Interviewer: The target is a plasmid maintenance system killer protein from Bacilli: MKLIYTNKTVKKQCTELRQAKKDFSDKIAVKLHQLINFLEAANSLASVTAFPKYHFHQLKGKRQGQFALDIDGRKSSYRLIVGFRDEDLEKVFPSPVEIEILKIEEVSNHYE

The starting binder is an antibody Fv: VH: QITLKESGPTLVKPTQTLTLTCTVSGFSLTLFPVHWIRQPPGKALEWLGVIYPSGYTYYNAAFMSRLTITKDNSKNQVVLTMNNMDPVDTATYYCARLNSLTSSFVYWGQGTLVTVSS VL: DIQMTQSPSSLSASVGDRVTITCKASQDNGQFVAWYQQKPGKAPKLLIYDDDKRQTGVPDRFSGSGYGTDFTFTISSLQPEDIATYFCQQKYGNGYTFGQGTKLEIK

Co-folded model of the target and the binder:
């Protein structure tokens, strides 16, 4: 998929392994970059939703309308917070094969 | 077609409570946050606050003691309430929505001028 | 709080001139800057987002750049219809901060 980063902080964390190791543990940095490589290689959101390792899901509460992927499994609190273009939001569940652009918003260690 | 439109009183007396309504069309309040932003005449824009799809709100610290934002999803309405109005609160009030890809306001209401005077 | 300080506060230039406006953030918060055009009695119009990307329908003469806390907005060849106030915006925490604006006039 084409990845669009919504801020400079998350862009550096996801594209520069050294920056991710500085901001997170070495383990989380490697797991984050494995996830980014997977997302870049995926043809569409359909490949992401079909792959259970990363547990693509919609967020609730304050973050309703945003989405997340697990960085280091379900027991870890680390999530990659993602979003979509306005024209793609209604397609996320019924037509994920049509979505080829992913917005990368935040590497989060907690939900608020 | 995405639209936002502000409505409410154009004149308010000092100490009174201002209530403004933003009526939205072309998108769902269950999916998109709506922001309130004001502009005093000849001055910079001031971000007031936001209401998220979940109903959570965040306010500018300078206004949070007298500012409330609520919504009614079924009526497509977002309501700004500001207590204890003062002449310095004279401004054009906007409701606005971000582009979902950026932290940038693409969709704006036409704005409504609220004058606070005796 | 973050503050966005614009320079200059007003500017007078001729048609065809290159115009440069700057914003300085009081601290580096890792956020992109957006630039808006506002004509009298109108809501702001987004021109530039993510420091350097043009919004759909915005002419090529408008451009932006940013480094650290210093952000620049440029009109490469000023047109008569570009008379407006221009201002920058950045996200801060859960909120937003706007520059005070630069009023642009044609000589």
């Amino acid at each position: 998929m084409k990845l669009i980063y919504t801020n400079k902080t998350v862009k550096k964390q996801c594209t520069e392994l050294r920056q991710a190791k500085k901001d997170f543990s070495d383990k989380i940095a490697v797991k984050l970059h494995q996830l980014i490589n997977f997302l870049e290689a995926a043809n569409s959101l359909a490949s992401v939703t079909a792959f259970p390792k990363y547990h693509f899901h919609q967020l609730k509460g304050k973050r309703q309308g945003q989405f997340a992927l697990d960085i280091d499994g379900r027991k870890s609190s680390y999530r990659l917070i993602v979003g979509f273009r306005d024209e793609d939001l209604e397609k996320v569940f019924p037509s994920p094969v049509e979505i080829e652009i992913l917005k990368i918003e935040e590497v989060s260690n907690h939900y608020e | 077609q995405i639209t936002l439109k502000e409505s409410g009183p154009t004149l308010v007396k000092p100490t009174q409570t201002l209530t403004l309504t933003c009526t939205v069309s072309g998108f769902s309040l269950t999916l998109f946050p709506v922001h309130w932003i004001r502009q005093p005449p000849g001055k910079a824009l001031e971000w007031l606050g936001v209401i998220y799809p979940s109903g959570y709100t965040y306010y500018n610290a300078a206004f949070m003691s007298r500012l409330t934002i609520t919504k009614d999803n079924s009526k497509n309405q977002v309501v700004l309430t500001m207590n204890n109005m003062d002449p310095v609160d004279t401004a054009t009030y906007y409701c606005a929505r971000l582009n979902s890809l950026t932290s940038s306001f693409v969709y704006w209401g036409q704005g409504t001028l609220v004058t606070v005077s005796s | 709080d973050i503050q966005m300080t614009q320079s200059p506060s007003s500017l007078s230039a001729s048609v065809g001139d290159r115009v440069t406006i700057t914003c300085k953030a009081s601290q580096d918060n890792g956020q992109f800057v957006a630039w808006y055009q506002q004509k009298p009695g109108k809501a702001p119009k987004l021109l530039i987002y993510d420091d350097d990307k043009r919004q759909t329908g915005v002419p090529d003469r408008f451009s932006g750049s940013g480094y650290g806390t210093d952000f620049t907005f440029t009109i490469s060849s000023l047109q008569p219809e570009d008379i407006a106030t221009y201002f920058c915006q950045q996200k801060y925490g859960n909120g937003y901060t706007f520059g005070q604006g630069t009023k642009l006039e044609i000589k």

Where do they meet?

Designer: The heavy chain covers target Gly61, Lys62 and Gln64, along with Arg85, Asp86, Leu89 and Lys103. The light chain meets target Thr6 to Lys8. Numbering is sequential along each chain. Every structure and every verdict on binding here comes from computation, not measurement.

Interviewer: Can heavy p.Ser54Glu be regarded as beneficial?

Designer: This CDR-H2 serine hydrogen-bonds to the backbone of target Gly61. The edit is predicted to be inconsequential, so the start remains the incumbent. Glutamate only grazes target Gln64, and heavy Tyr56 leaves target Lys62, suggesting that the lost contacts matter little here.

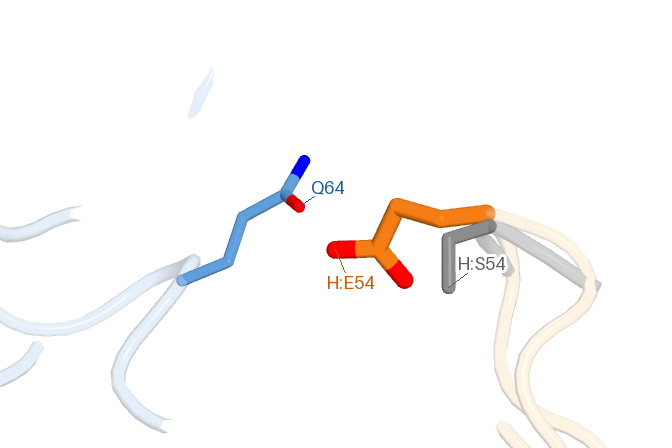
Heavy p.Ser54Glu near target Gln64, the old binder overlaid on the new pose, with the old side chain gray, the new orange and target residues blue. Here and below, any dashes link polar atoms that lie close in one sampled model; only those that persist from model to model count as bonds in the text.

Interviewer: Does light p.Asp51Tyr make the binder stick better?

Designer: The aspartate, in CDR-L2, forms a salt bridge with target Lys8. Predicted binding is far worse. No reliable pose emerges, but losing the charge pair is a likely cause.

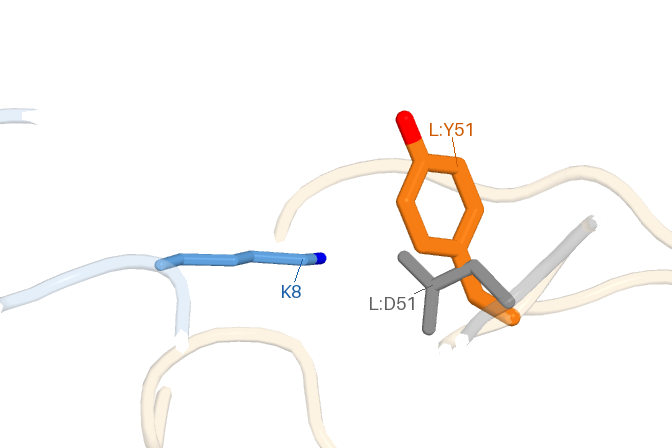
Light p.Asp51Tyr overlaid on the earlier pose, with target Lys8.

Interviewer: In which direction does light p.Asp51Gln push binding?

Designer: It replaces the same partner of target Lys8, and the prediction moves sharply downward. The pose is uncertain, but a neutral polar group seems no substitute for the charge.

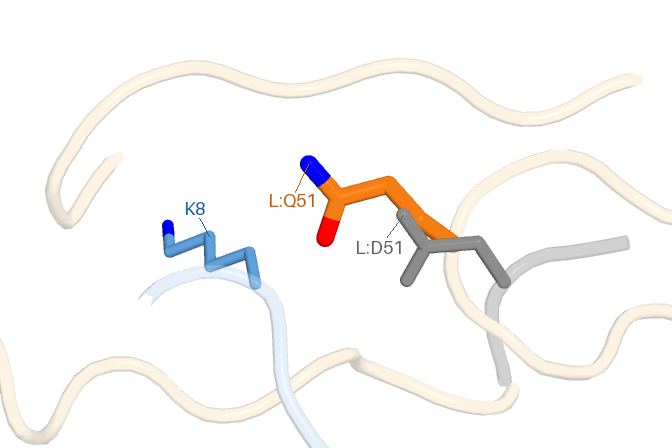
Light p.Asp51Gln with target Lys8.

Interviewer: Explain what heavy p.Tyr56Asp/p.Ser103Asn does.

Designer: Heavy Tyr56 in CDR-H2 rests against target Lys62, while heavy Ser103 in CDR-H3 has no steady contact. The pair enhances predicted binding and becomes the incumbent. The aspartate brushes target Lys62, the asparagine brushes target Thr6 and Lys103, and heavy Ser100 gains contact with target Arg85. Charge attraction or longer polar reach may help, but neither edit can be credited alone.

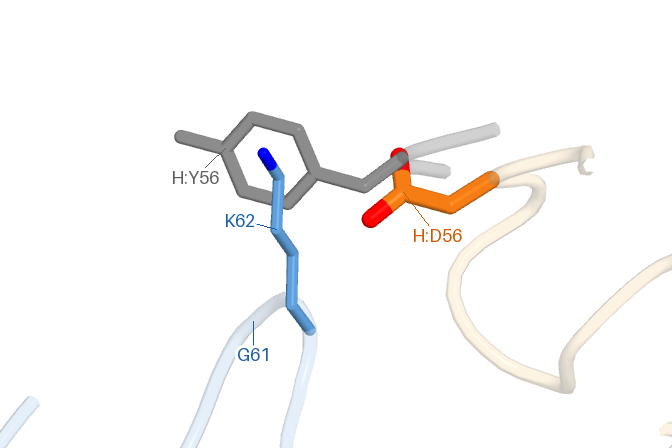
Heavy p.Tyr56Asp with target Gly61 and Lys62.

Interviewer: Is binding increased, decreased or unchanged by heavy p.Asp56Glu?

Designer: The aspartate only skims target Lys62. Modelled binding is about unchanged, so the incumbent stays. Glutamate lies more fully against that lysine, yet either acid appears to serve.

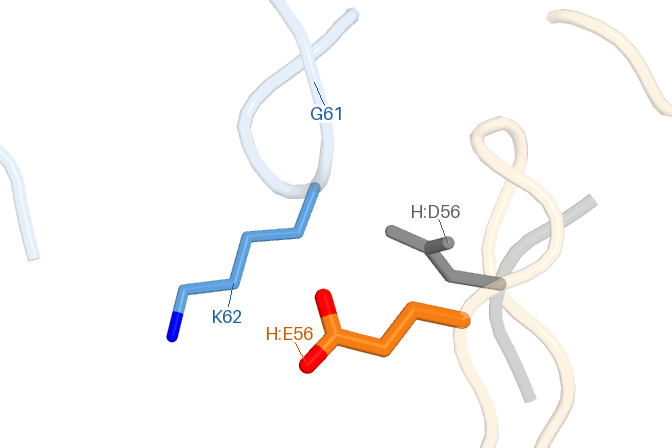
Heavy p.Asp56Glu with target Gly61 and Lys62.

Interviewer: Does light p.Asp51Met cost us anything?

Designer: This removes the acid paired with target Lys8, and the expected loss is large. There is no dependable pose. With aromatic, amide and flexible hydrophobic replacements all faring badly, the negative charge is probably what counts.

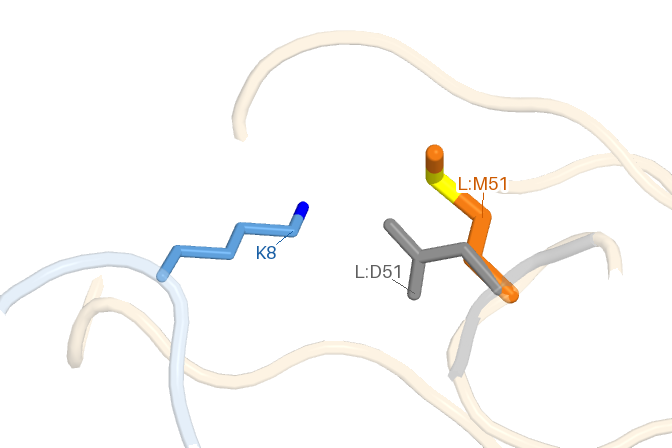
Light p.Asp51Met overlaid on the earlier pose, with target Lys8.

Interviewer: Is light p.Phe32Tyr beneficial?

Designer: This CDR-L1 ring lies across target Thr6, Asn7 and Lys8. The edit is computed to be inconsequential, and phenylalanine stays. Tyrosine covers the same residues, so its hydroxyl apparently adds little.

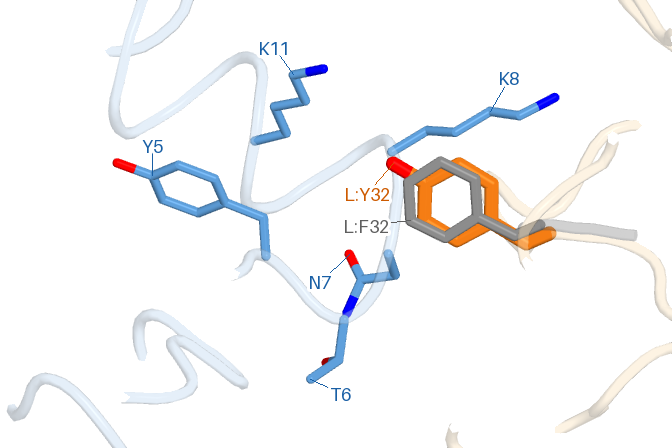
Light p.Phe32Tyr with target Tyr5 to Lys8 and Lys11.

Interviewer: Does light p.Gln31Ser/p.Phe32Gln improve the grip?

Designer: Light Gln31 grazes target Thr6 to Lys8, the stretch the ring covers. Predicted binding gets much worse, with no trustworthy pose. Losing the ring is a plausible cause, though this trial cannot separate the edits.

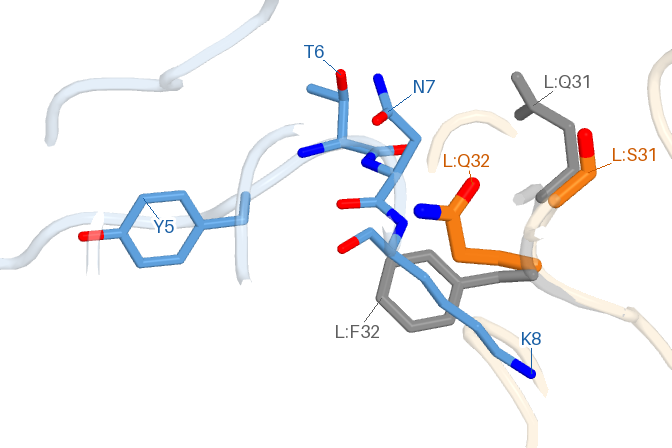
Light p.Gln31Ser/p.Phe32Gln overlaid on the earlier pose, with target Tyr5 to Lys8.

Interviewer: Which way does heavy p.Tyr58Asp push binding?

Designer: In the incumbent, this CDR-H2 tyrosine hardly reaches target Lys62. The prediction moves strongly upward, giving a new incumbent. Aspartate sits against the lysine and forms a salt bridge. Heavy Tyr52 also meets that lysine, heavy Leu31 meets target Glu90, and heavy Ser54 regains its bond to target Gly61. The charge pair probably helps seat the surrounding loops.

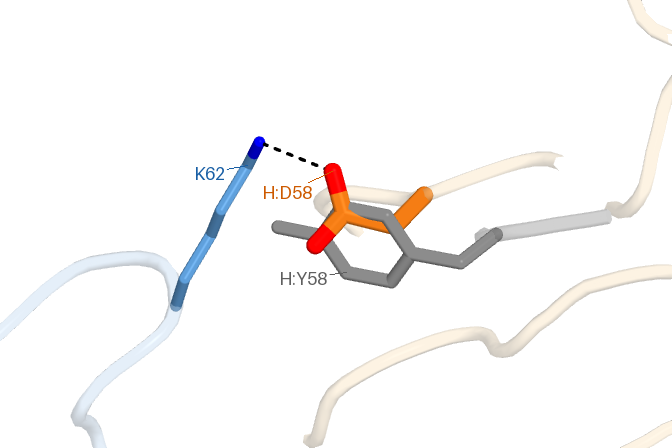
Heavy p.Tyr58Asp with target Lys62.

Interviewer: What does heavy p.Leu31Asn do?

Designer: That CDR-H1 leucine leans on target Glu90. The edit impairs modelled binding. Asparagine merely brushes target Leu89, and heavy Ser100 loses its packing against target Lys103. Leucine's nonpolar bulk may fill this spot better.

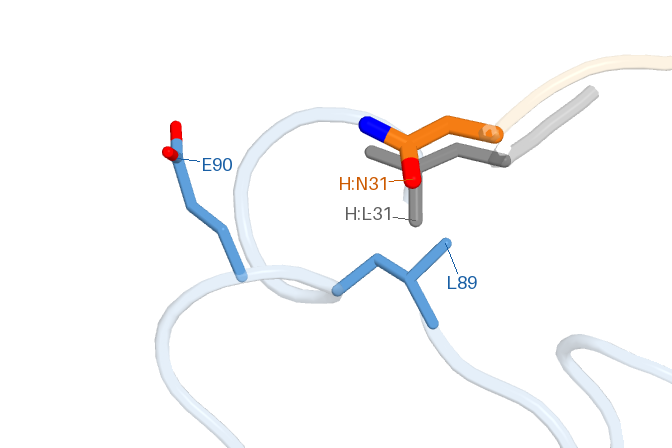
Heavy p.Leu31Asn with target Leu89 and Glu90.

Interviewer: How would you classify heavy p.Asp58Glu?

Designer: The aspartate holds target Lys62 in a salt bridge. Predicted binding is decreased. Glutamate keeps the bridge, but heavy Asn103 loses its contact with target Thr6 and its hydrogen bond to target Lys103. The extra methylene may shift how the binder sits.

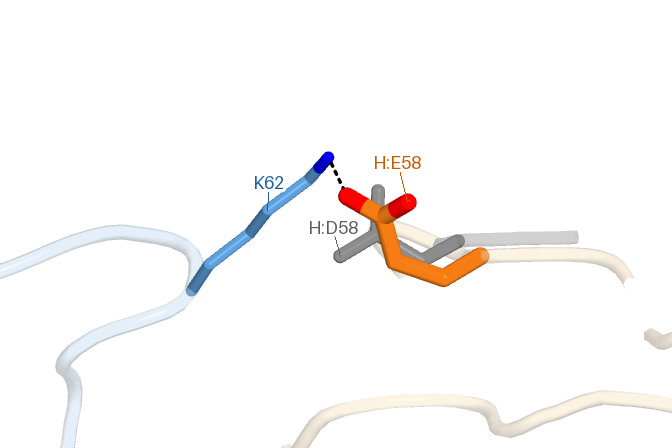
Heavy p.Asp58Glu with target Lys62.

Interviewer: Is there any cost to heavy p.Arg97Tyr/light p.Phe32Met?

Designer: The CDR-H3 arginine forms a salt bridge with target Asp86, and the phenylalanine covers target Thr6 to Lys8. The computed loss is large, and the pose is unresolved. A charge and a ring disappear together, so either or both could be responsible.

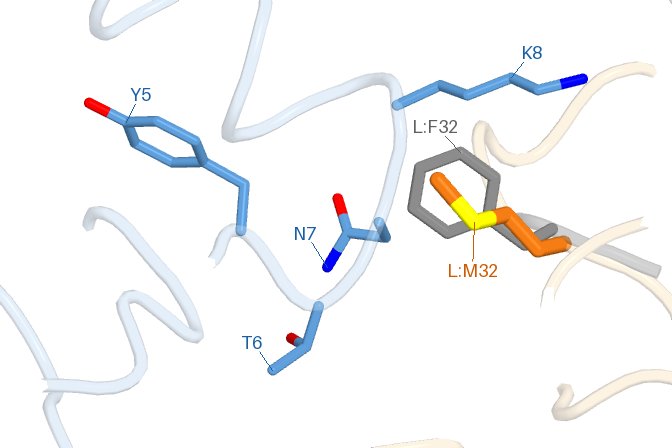
Light p.Phe32Met with target Tyr5 to Lys8.

Interviewer: Can light p.Gly30Asp be called beneficial?

Designer: This CDR-L1 glycine makes backbone-to-backbone hydrogen bonds with target Lys8 and Thr9. The edit is predicted to be highly detrimental. Aspartate keeps the backbone bond to target Lys8, trades the one to Thr9 for another hydrogen bond, and adds a salt bridge to Lys12. Heavy Ser100 stops packing against target Lys103. These contacts hardly explain so large a drop; perhaps the loop needs glycine's backbone freedom.

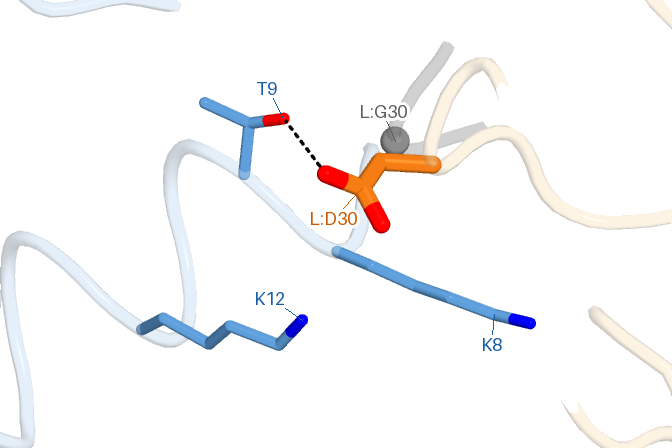
Light p.Gly30Asp with target Lys8, Thr9 and Lys12.

Interviewer: Does heavy p.Tyr52Leu make it stick better?

Designer: This CDR-H2 ring flanks target Lys62. Expected binding is worse. Leucine still touches the lysine, but heavy Leu31 and Asp58 lose packing, and heavy Ser54 loses its bond to target Gly61. The flat ring may support that whole arrangement.

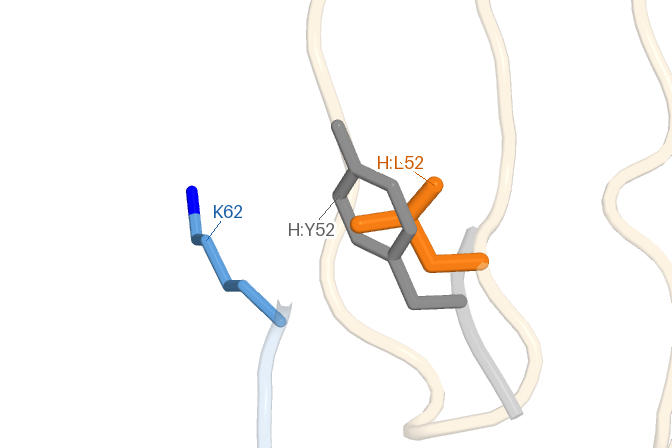
Heavy p.Tyr52Leu with target Lys62.

Interviewer: In which direction does light p.Phe32Leu move binding?

Designer: The ring spans target Thr6 to Lys8. The prediction goes steeply downward. Leucine reaches only target Asn7 and Lys8, light Gly30 loses its backbone bond to target Thr9, and heavy Ser100 loses packing against target Lys103. Since tyrosine is tolerated, a broad aromatic face seems to matter more than hydrophobicity alone.

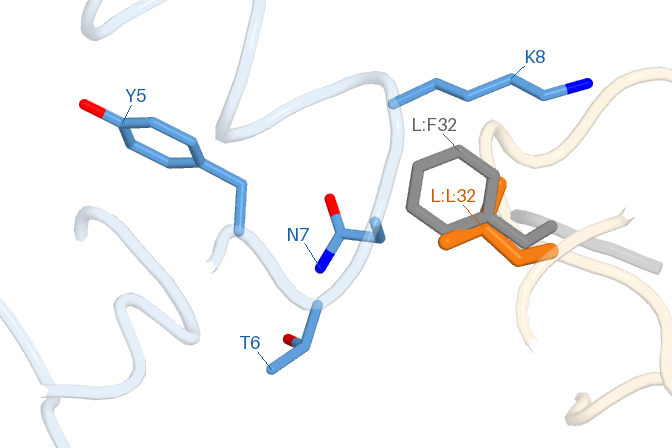
Light p.Phe32Leu with target Tyr5 to Lys8.

Interviewer: Explain the effect of heavy p.Ser54Arg.

Designer: The serine bonds to the backbone of target Gly61 and nestles against Gly61 and Gln64. The edit greatly impairs predicted binding. Arginine hydrogen-bonds to target Gln64 instead, while heavy Tyr52 and Asp58 lose packing against target Lys62, as does heavy Ser100 against target Lys103. Glutamate is tolerated in the starting design, so arginine's greater bulk or its positive charge near the lysine may be responsible.

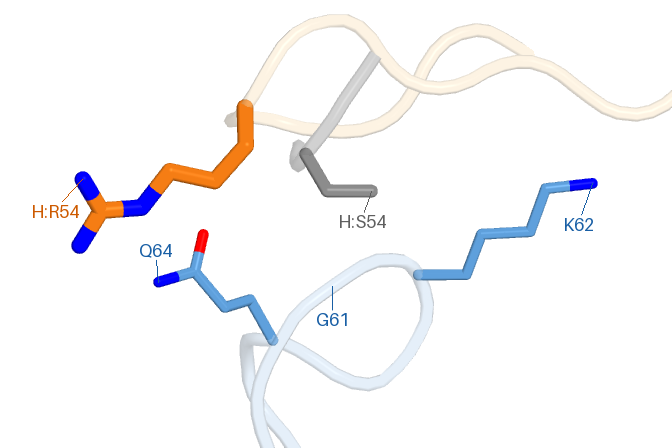
Heavy p.Ser54Arg with target Gly61, Lys62 and Gln64.

Interviewer: Is binding increased, decreased or unchanged with heavy p.Ser100Leu?

Designer: This CDR-H3 serine touches target Arg85 and Lys103, hydrogen-bonds to Asp86, and makes backbone bonds to Asp86 and Lys103. Predicted binding is increased, and the edit joins the incumbent. Leucine keeps the backbone bonds and settles against target Arg85, Asp86 and Leu89. The added nonpolar contact likely outweighs the lost hydroxyl bond.

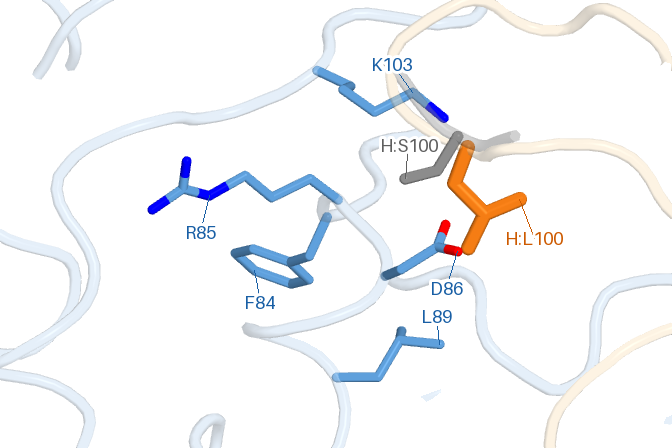
Heavy p.Ser100Leu with target Phe84, Arg85, Asp86, Leu89 and Lys103.

Interviewer: Which design comes out best overall?

Designer: The one carrying heavy p.Tyr56Asp/p.Tyr58Asp/p.Ser100Leu/p.Ser103Asn, with the light chain unchanged. It has a confidently modelled interface and is predicted to bind far better than the start: VH: QITLKESGPTLVKPTQTLTLTCTVSGFSLTLFPVHWIRQPPGKALEWLGVIYPSGDTDYNAAFMSRLTITKDNSKNQVVLTMNNMDPVDTATYYCARLNLLTNSFVYWGQGTLVTVSS VL: DIQMTQSPSSLSASVGDRVTITCKASQDNGQFVAWYQQKPGKAPKLLIYDDDKRQTGVPDRFSGSGYGTDFTFTISSLQPEDIATYFCQQKYGNGYTFGQGTKLEIK

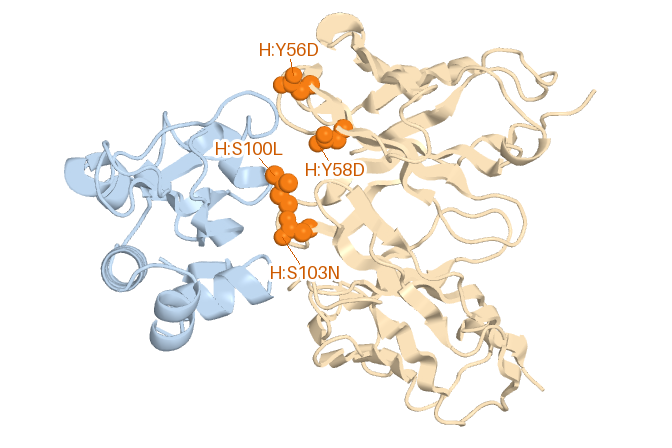
The whole final complex, target pale blue and binder pale orange, with side chains that differ from the start as orange spheres.

Interviewer: What does this target want from a binder?

Designer: The predictions favor aspartates facing its lysines: light Asp51 at target Lys8, and heavy Asp58 at target Lys62, supported by aromatic heavy Tyr52 and either acid at heavy 56. Along target Thr6 to Thr9, they favor glycine at light 30 and an aromatic ring at light 32. Around target Arg85 to Glu90, they favor leucines at heavy 31 and 100. Heavy Arg97 pairs with target Asp86 and heavy Asn103 bonds to target Lys103, though neither is varied alone.

They argue against neutralizing light 51, replacing the rings at light 32 or heavy 52 with leucine, lengthening the acid at heavy 58, or placing arginine at heavy 54. Aspartate at light 30 is also disfavored, even though it adds a salt bridge.